Designing a minibinder against Skp

The target is the outer membrane chaperone Skp.

Target sequence: MKLWRAIFVWLWLVTPATAQDSGPQILIIDSDRIYYETLYGRRIAAELNAAIEEVQEENDQIVATLTEEERSLTQRRPDMDPVDFRAEADAFDDKVEEVRRVRAAKNIELQTRDAEQRSEFEDRVQGIIANVMIERNAVIVMEQRNVVMSVRAANITDDVIVRVDAELGDGTR

Starting binder sequence: SENEEVERQVKELLEETKDMLKEDYEYHKGLLESLLEELREAKHPKKKKQLRKIIRGAMKNAKFFYQLYLRRKRAKEGRGE

The two are predicted to dock like this:
Amino acid sequence: MKLWRAIFVWLWLVTPATAQDSGPQILIIDSDRIYYETLYGRRIAAELNAAIEEVQEENDQIVATLTEEERSLTQRRPDMDPVDFRAEADAFDDKVEEVRRVRAAKNIELQTRDAEQRSEFEDRVQGIIANVMIERNAVIVMEQRNVVMSVRAANITDDVIVRVDAELGDGTR
Amino acid sequence: SENEEVERQVKELLEETKDMLKEDYEYHKGLLESLLEELREAKHPKKKKQLRKIIRGAMKNAKFFYQLYLRRKRAKEGRGE
């Protein structure tokens, strides 16, 4: 009886230490931090910002051109044949509609390119996350915004950022 | 906050531009409302900053085409249309 109690207590002391390292793990990532804080994600974000600025500069040039064309048409109206004026006014309005369509299409093209680069980034980062899961004997990775509470050790965001920078750099290989 | 100010500015712009041509209005409204939803869900400061920049550019574009639409409408009405 007493020998059994001593053995059971001794096993209990060993068991807590073993249990800390043996169970399957649930890991947590902050995908936005991985994107905005890696060299790869920063490059994609910088390219998007540059493309947005280029589109805005193109828009400003188009705005200036359309504004001057409208001003010229208005100033010349008193000296124009009414039929010729109406033809030029209609052509200007057609040009405005075409410009609108082209600028909307440019916006969609920009969104599509960004979505493609983000998808490629996510696919490559998924491989890195999978390796961390294997190393940590993890069965699930959860997005931090979906987690009510966790210990800091479950969060692998910083580890993934370091690995993405080391293995992929800015992603241009 | 900056997000609340941007949201207020978008709502004001959409109210001011609602008599724009229906297809054009629905395009700008759909785009801006989608971007505001993304901004409301964003947590990361860099994501918020990028979204606010995109929203401000979209508002500038919508305002230009609306002001042009009004001038062209007045010009046609001035011709007795």
């Amino acid at each position: 009886m007493k020998l059994w109690r001593a053995i059971f207590v001794w096993l209990w002391l060993v068991t807590p230490a073993t249990a800390q390292d043996s169970g399957p793990q649930i890991l947590i990532i902050d995908s936005d931090r991985i994107y905005y804080e890696t060299l790869y994600g920063r490059r994609i974000a910088a390219e998007l910002n540059a493309a947005i600025e280029e589109v805005q500069e193109e828009n400003d040039q188009i705005v200036a051109t359309l504004t001057e064309e409208e001003r010229s048409l208005t100033q010349r109206r008193p000296d124009m044949d009414p039929v010729d004026f109406r033809a030029e006014a209609d052509a200007f309005d057609d040009k405005v509609e075409e410009v609108r369509r082209v600028r909307a299409a440019k916006n969609i093209e920009l969104q599509t390119r960004d979505a493609e680069q983000r998808s490629e980034f996510e696919d490559r980062v998924q491989g890195i996350i999978a390796n961390v899961m294997i190393e940590r004997n993890a069965v699930i990775v959860m997005e931090q915004r979906n987690v009510v509470m966790s210990v800091r050790a479950a969060n692998i965001t910083d580890d993934v950022i370091v690995r993405v920078d080391a293995e992929l750099g800015d992603g241009t290989r | 906050s900056e997000n609340e100010e941007v949201e207020r500015q978008v709502k004001e712009l959409l109210e001011e531009t609602k008599d724009m041509l229906k297809e054009d209005y629905e395009y700008h409204k759909g785009l801006l409302e989608s971007l505001l939803e993304e901004l409301r869900e964003a947590k990361h400061p860099k994501k918020k900053k990028q979204l606010r920049k995109i929203i401000r550019g979209a508002m500038k574009n919508a305002k230009f085409f609306y002001q042009l639409y009004l001038r062209r409408k007045r010009a046609k009405e001035g011709r007795g249309e």

All structures and outcomes here are computed predictions, and none has been checked by experiment.

1. What does K46E/R79H do, in the binder's third helix and final loop? Result: It scores above the starting design and becomes the current lead. Glu46 keeps the contact with target Tyr36 and hydrogen-bonds to target Asn49, while His79 hydrogen-bonds to target Arg77. The old residues sat near like charges, Skp's Arg42 and Arg77, so relieving repulsion may help, though neither substitution is isolated.

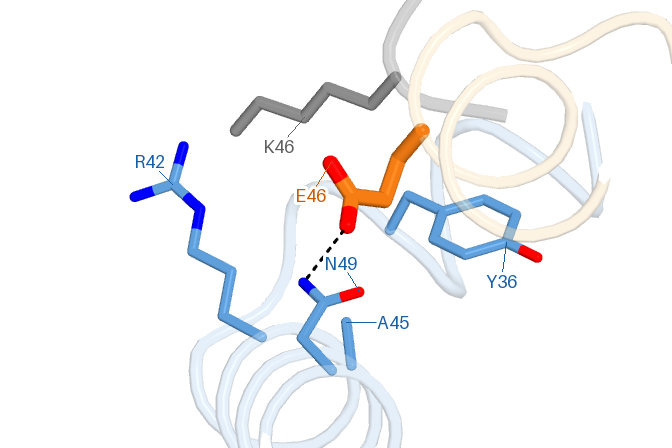
K46E beside target Tyr36, Arg42 and Asn49, with the old side chain gray, the new one orange and target residues blue. In every panel, a dashed line is a polar contact in that particular model; only those that persist from model to model count as bonds in the text.

2. Does L35I, in the second helix, make a difference? Result: The predicted effect is neutral, and the lead stands. Leucine rests against target Gln111, whereas isoleucine, branched nearer the backbone, only grazes it. That contact seems to matter little.

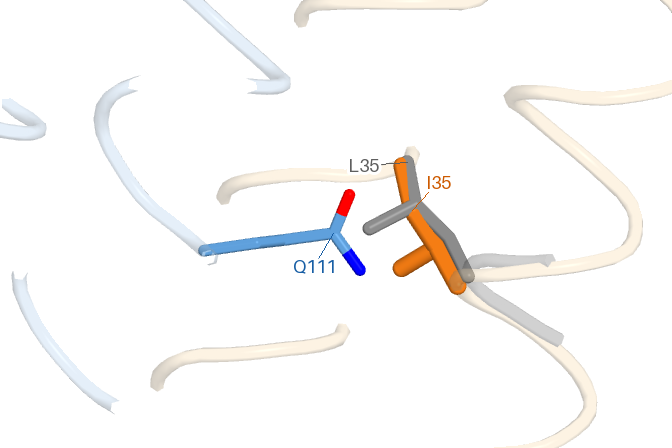
L35I near target Gln111.

3. How does D24V/Q50A fare, across the second and third helices? Result: It scores level with the lead and is not kept. Val24 still touches target Arg100 but gives up both the salt bridge to it and an unfavorable approach to target Glu97. Ala50 loses glutamine's hydrogen bonds to Skp's Asn49 and Ala45 backbone. Contacts gained by binder His44 and Lys47 may compensate.

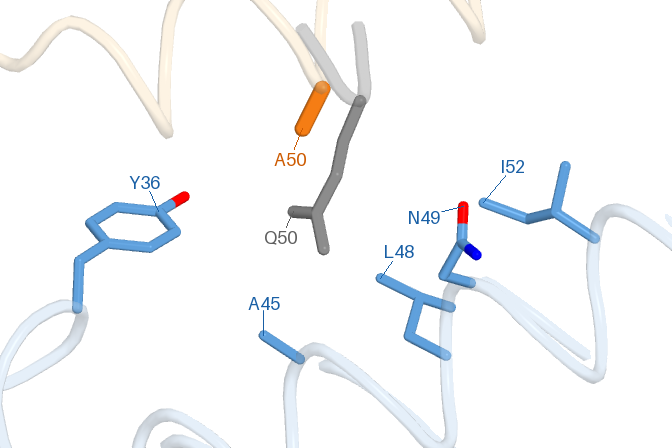
Q50A among target Ala45, Leu48, Asn49 and Ile52.

4. What follows from F65H/R71N, both in the third helix? Result: The pair scores below the lead. Phe65 reached Skp's Leu66, Val96, Val99 and Arg100, but histidine retains only Arg100, adding a hydrogen bond. Asn71 touches target Glu70 without arginine's salt bridge. Either the lost nonpolar contact or the lost charge pair could be responsible.

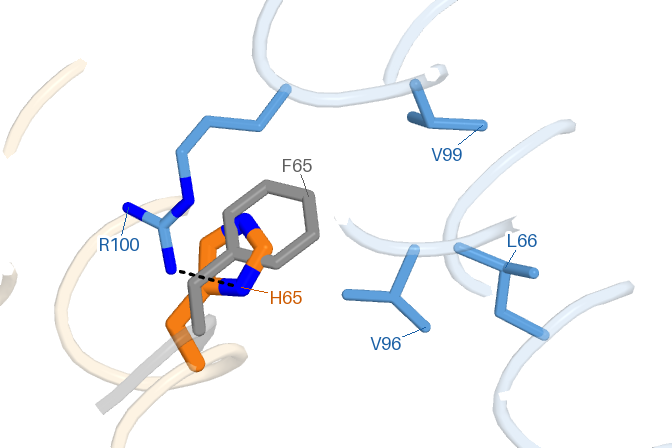
F65H with target Leu66, Val96, Val99 and Arg100.

5. What about E23R/K53Y, in the second and third helices? Result: The predicted effect is negative. Position 23 makes no lasting contact with Skp as either residue. Tyr53 lies against target Ile52, Glu53 and Gln56, where lysine offered only a backbone hydrogen bond to Gln56. These added contacts do not explain the decline.

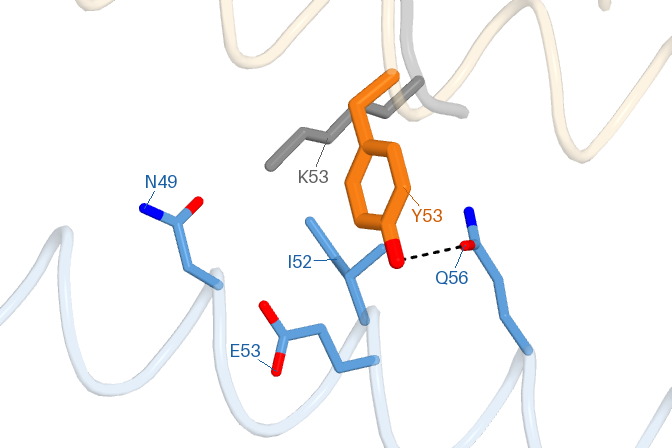
K53Y alongside target Ile52, Glu53 and Gln56.

6. Does A58N/H79E, in the third helix and final loop, change the picture? Result: It scores about the same, leaving the lead in place. Asn58 hydrogen-bonds to target Asn107, which alanine only brushed. Glu79 leaves target Arg77 for Phe85 and a salt bridge with Arg86. Meanwhile the second helix loses contacts with target Gln111, possibly offsetting the gains.

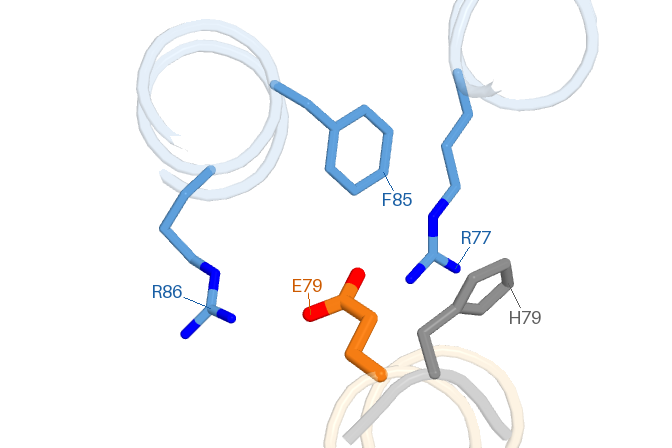
H79E near target Arg77, Phe85 and Arg86.

7. How does L35R/F64N perform, in the second and third helices? Result: The predicted effect is negligible, so neither is retained. Arg35 scarcely reaches target Gln111. Asn64 gives up phenylalanine's contact with target Leu66, stays against Val63 and hydrogen-bonds to Skp's Asp60. The polar bond may make up for the smaller nonpolar surface.

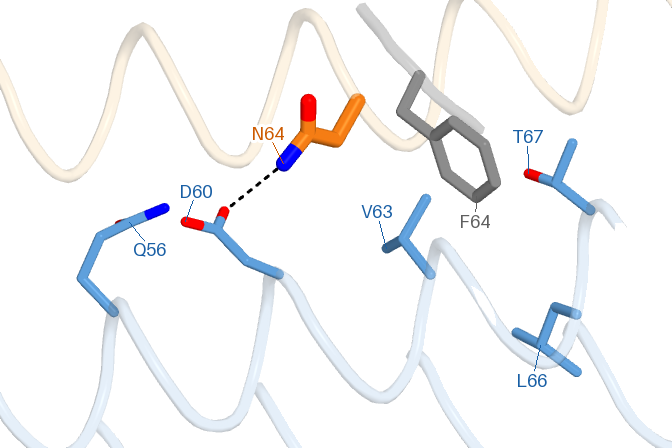
F64N with target Asp60, Val63 and Leu66.

8. What happens with F65L alone, in the third helix? Result: It scores above the lead and replaces it, carrying K46E/R79H along. The binder shifts on Skp, and position 65 moves from target Leu66, Val96, Val99 and Arg100 to Arg100, Arg103 and Ala104. Binder Leu21 now meets Arg100 too. A flexible side chain may allow a seating that the rigid ring hinders.

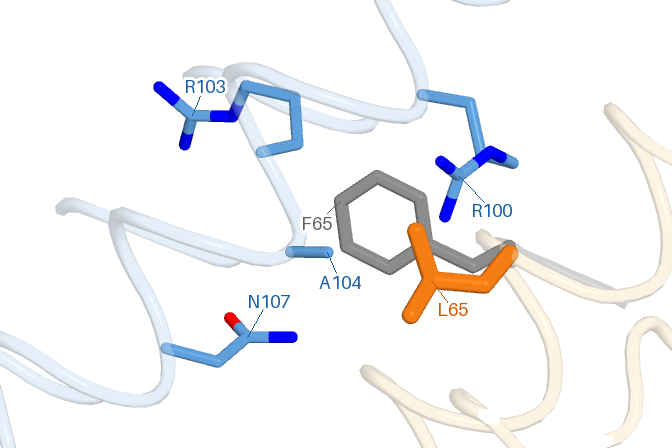
F65L near target Arg100, Arg103 and Ala104, with the old binder laid onto the new pose.

9. What does R71F bring to the third helix? Result: It scores on a par with the new lead, which stays. Arginine hydrogen-bonds to target Thr67 and forms a salt bridge with Glu70. Phenylalanine instead spreads across these and Skp's Val63, Leu66, Phe92 and Val96, apparently an even exchange of polar bonds for nonpolar contact.

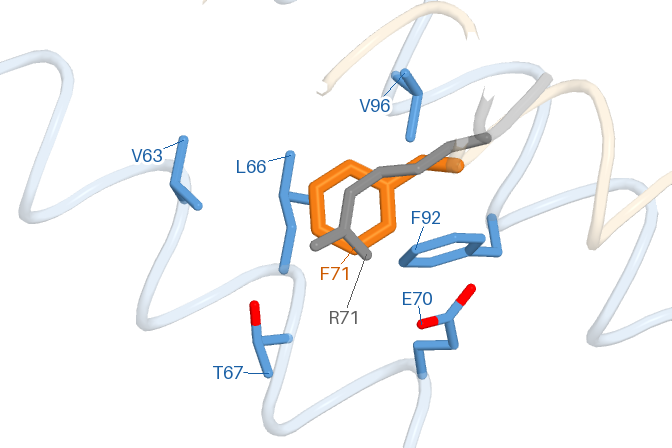
R71F among target Val63, Leu66, Glu70, Phe92 and Val96.

10. How does Q50L, early in the third helix, compare? Result: The predicted effect is negative. Leucine keeps the contact with target Tyr36 and adds Ala45, but cannot form glutamine's hydrogen bond to target Asn49. Since alanine was tolerated in trial 3, albeit with another substitution and an earlier lead, the trouble may be nonpolar bulk beside a polar partner as much as the lost bond.

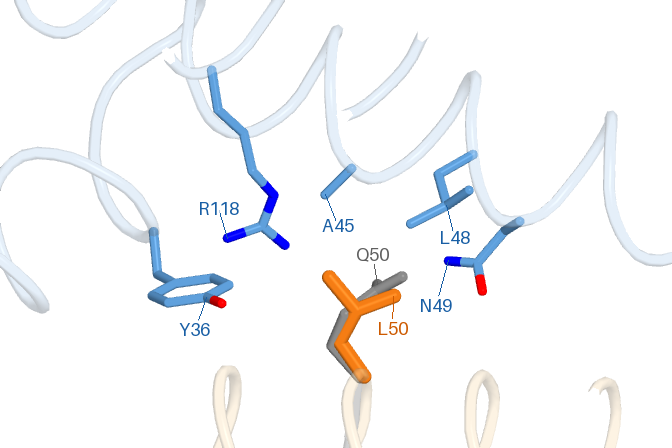
Q50L beside target Tyr36, Ala45 and Asn49.

11. What comes of L65R/A75L, both in the third helix? Result: The pair scores much like the lead and is set aside. Arg65 loses Skp's Arg103 and Ala104 and brings a like charge near Arg100, though it hydrogen-bonds to that residue's backbone. Leu75 reaches target Phe92, which alanine did not. The effects may cancel, or position 65 may accept flexible chains generally.

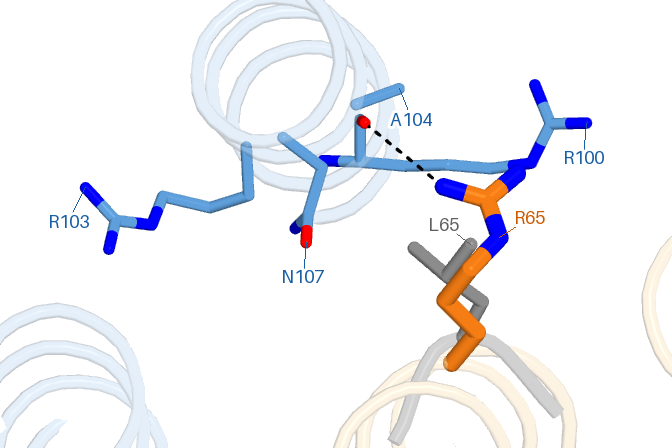
L65R with target Arg100, Arg103 and Ala104.

12. Does E46L/H79R, in the third helix and final loop, alter the outcome? Result: The predicted effect is neutral. Leu46 touches target Tyr36 just as glutamate does, so a negative charge seems unnecessary here. Arg79 trades target Phe85 for a salt bridge with Asp93, while coming close to the positive Arg86.

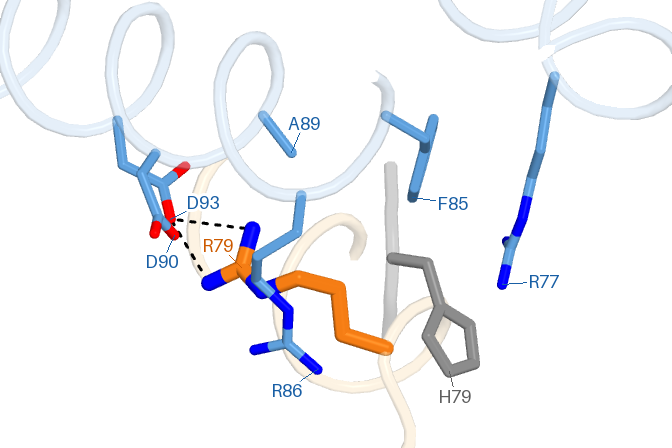
H79R, made together with E46L, near target Phe85, Arg86 and Asp93.

13. And H79R by itself? Result: It scores level with the lead, so histidine remains. Arginine again leaves target Phe85 and approaches Arg86, this time pairing with Asp90. Attraction and repulsion may balance. This hints that removing Lys46 mattered more in trial 1, although the pose has since changed.

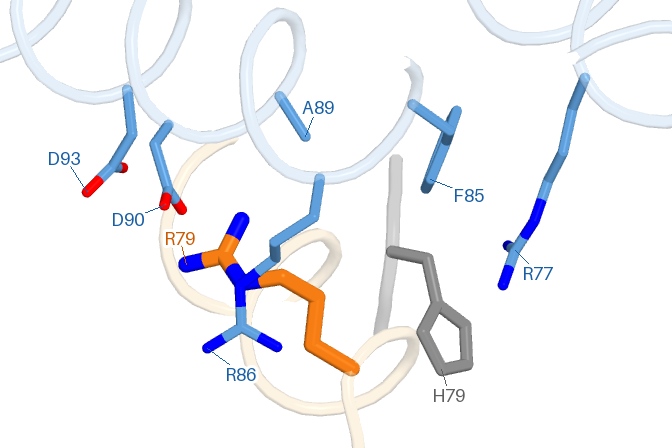
H79R alone, near target Phe85, Arg86 and Asp90.

14. What is the effect of L21N/G57A, in the loop before the second helix and in the third helix? Result: It scores about even and is not adopted. Asn21 touches target Arg100 as leucine did, and alanine's methyl group firms up a faint contact with target Ile52. Binder Lys53 loses its salt bridge with target Glu53, perhaps erasing any benefit.

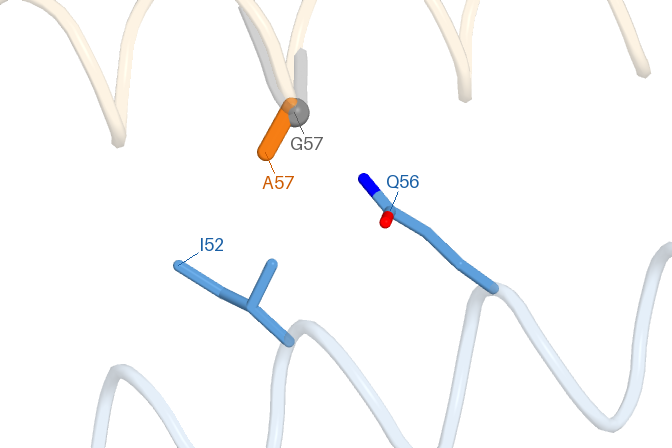
G57A next to target Ile52 and Gln56.

15. How does D24E/L65F fare, in the second and third helices? Result: It scores far below the lead. Glu24 preserves the salt bridge with target Arg100, but Phe65 leaves Skp's Arg103 and Ala104 for Val96. The binder shifts, and its second helix loses contacts with target Ile108 and Gln111. Trial 8 makes phenylalanine the likelier cause, though the longer Glu24 may contribute.

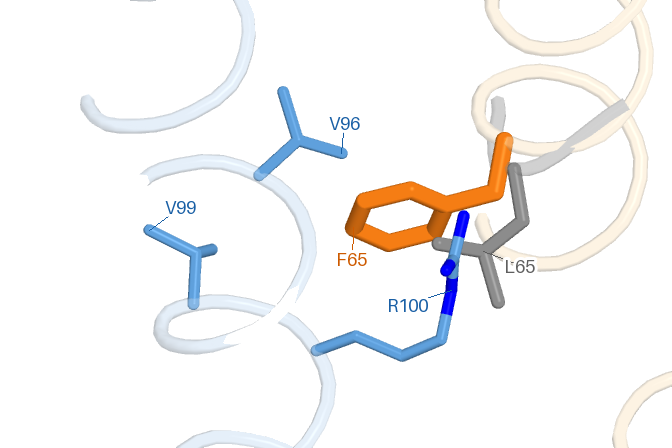
L65F near target Val96, Val99 and Arg100, with the old binder laid onto the new pose.

16. What does L21E/R72A do, in the loop before the second helix and late in the third? Result: The predicted effect is close to nil. Glu21 turns a simple contact with target Arg100 into a salt bridge, while Ala72 forfeits arginine's bridge to target Glu97. One charge pair plausibly stands in for the other.

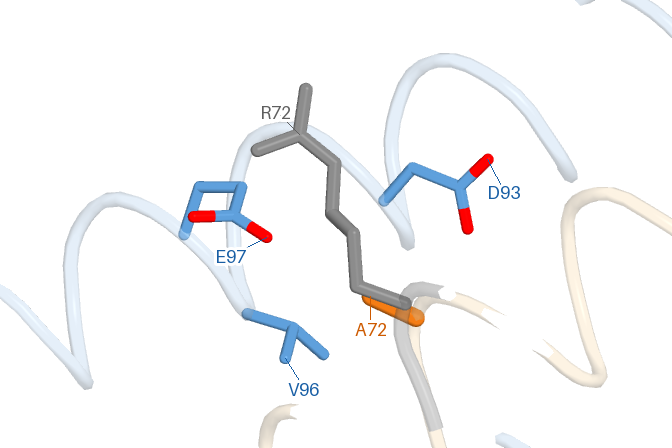
R72A near target Val96 and Glu97.

17. What about R71Q, in the third helix? Result: It scores alongside the lead, which is unchanged. Glutamine keeps the hydrogen bond to target Thr67, replaces the Glu70 salt bridge with a hydrogen bond and touches Skp's Phe92. As with phenylalanine, a positive charge appears dispensable here.

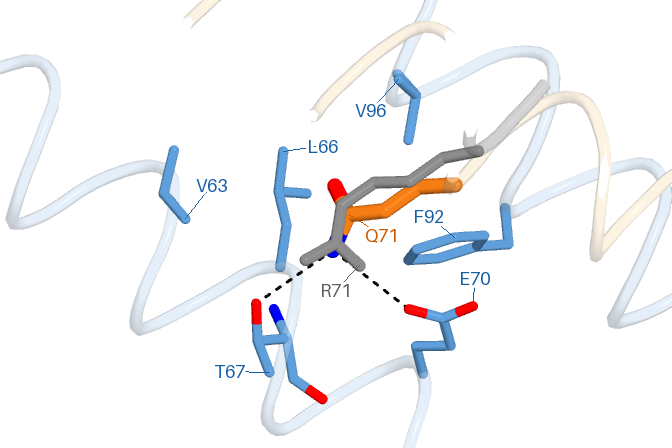
R71Q with target Thr67, Glu70 and Phe92.

The best design overall is K46E/F65L/R79H, from trial 8. It scores far above the starting design, and its interface is predicted with confidence.

Final sequence: SENEEVERQVKELLEETKDMLKEDYEYHKGLLESLLEELREAKHPEKKKQLRKIIRGAMKNAKFLYQLYLRRKRAKEGHGE

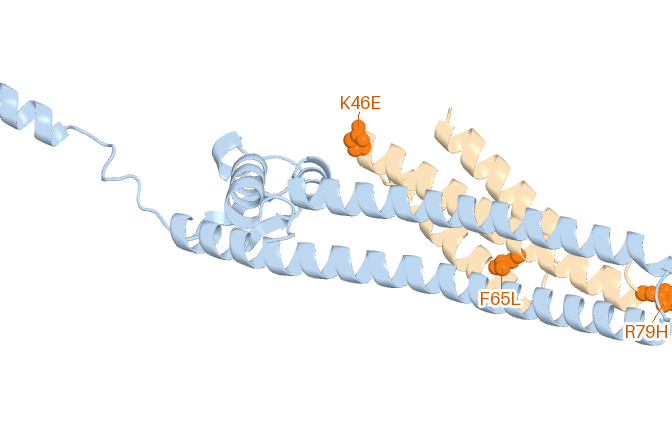
The final complex, with Skp pale blue, the binder pale orange and side chains that differ from the start as orange spheres.

What does Skp want from a binder? The predictions favor a long helix carrying nonpolar side chains at 64, 65 and 68, facing the target's Ile62, Val63 and the stretch from Val96 to Ala104. Position 65 has the clearest preference, for leucine over phenylalanine, while 64 tolerated asparagine in an earlier lead. Binder Asp24 pairs with target Arg100, and Tyr27 and Leu31 add contacts with target Ile108 and Gln111.

Around Skp's Asp32, Tyr36 and Asn49, the modelled interface rests on binder His44, Lys47 and Gln50, with glutamate or leucine acceptable at 46. Position 71 accepts arginine, glutamine or phenylalanine, and 21, 35 and 79 also appear permissive. The predictions argue against leucine at 50, an aromatic ring at 65 and, more tentatively, lysine at 46 and the E23R/K53Y pair. Extra contacts alone are no reason to expect tighter binding.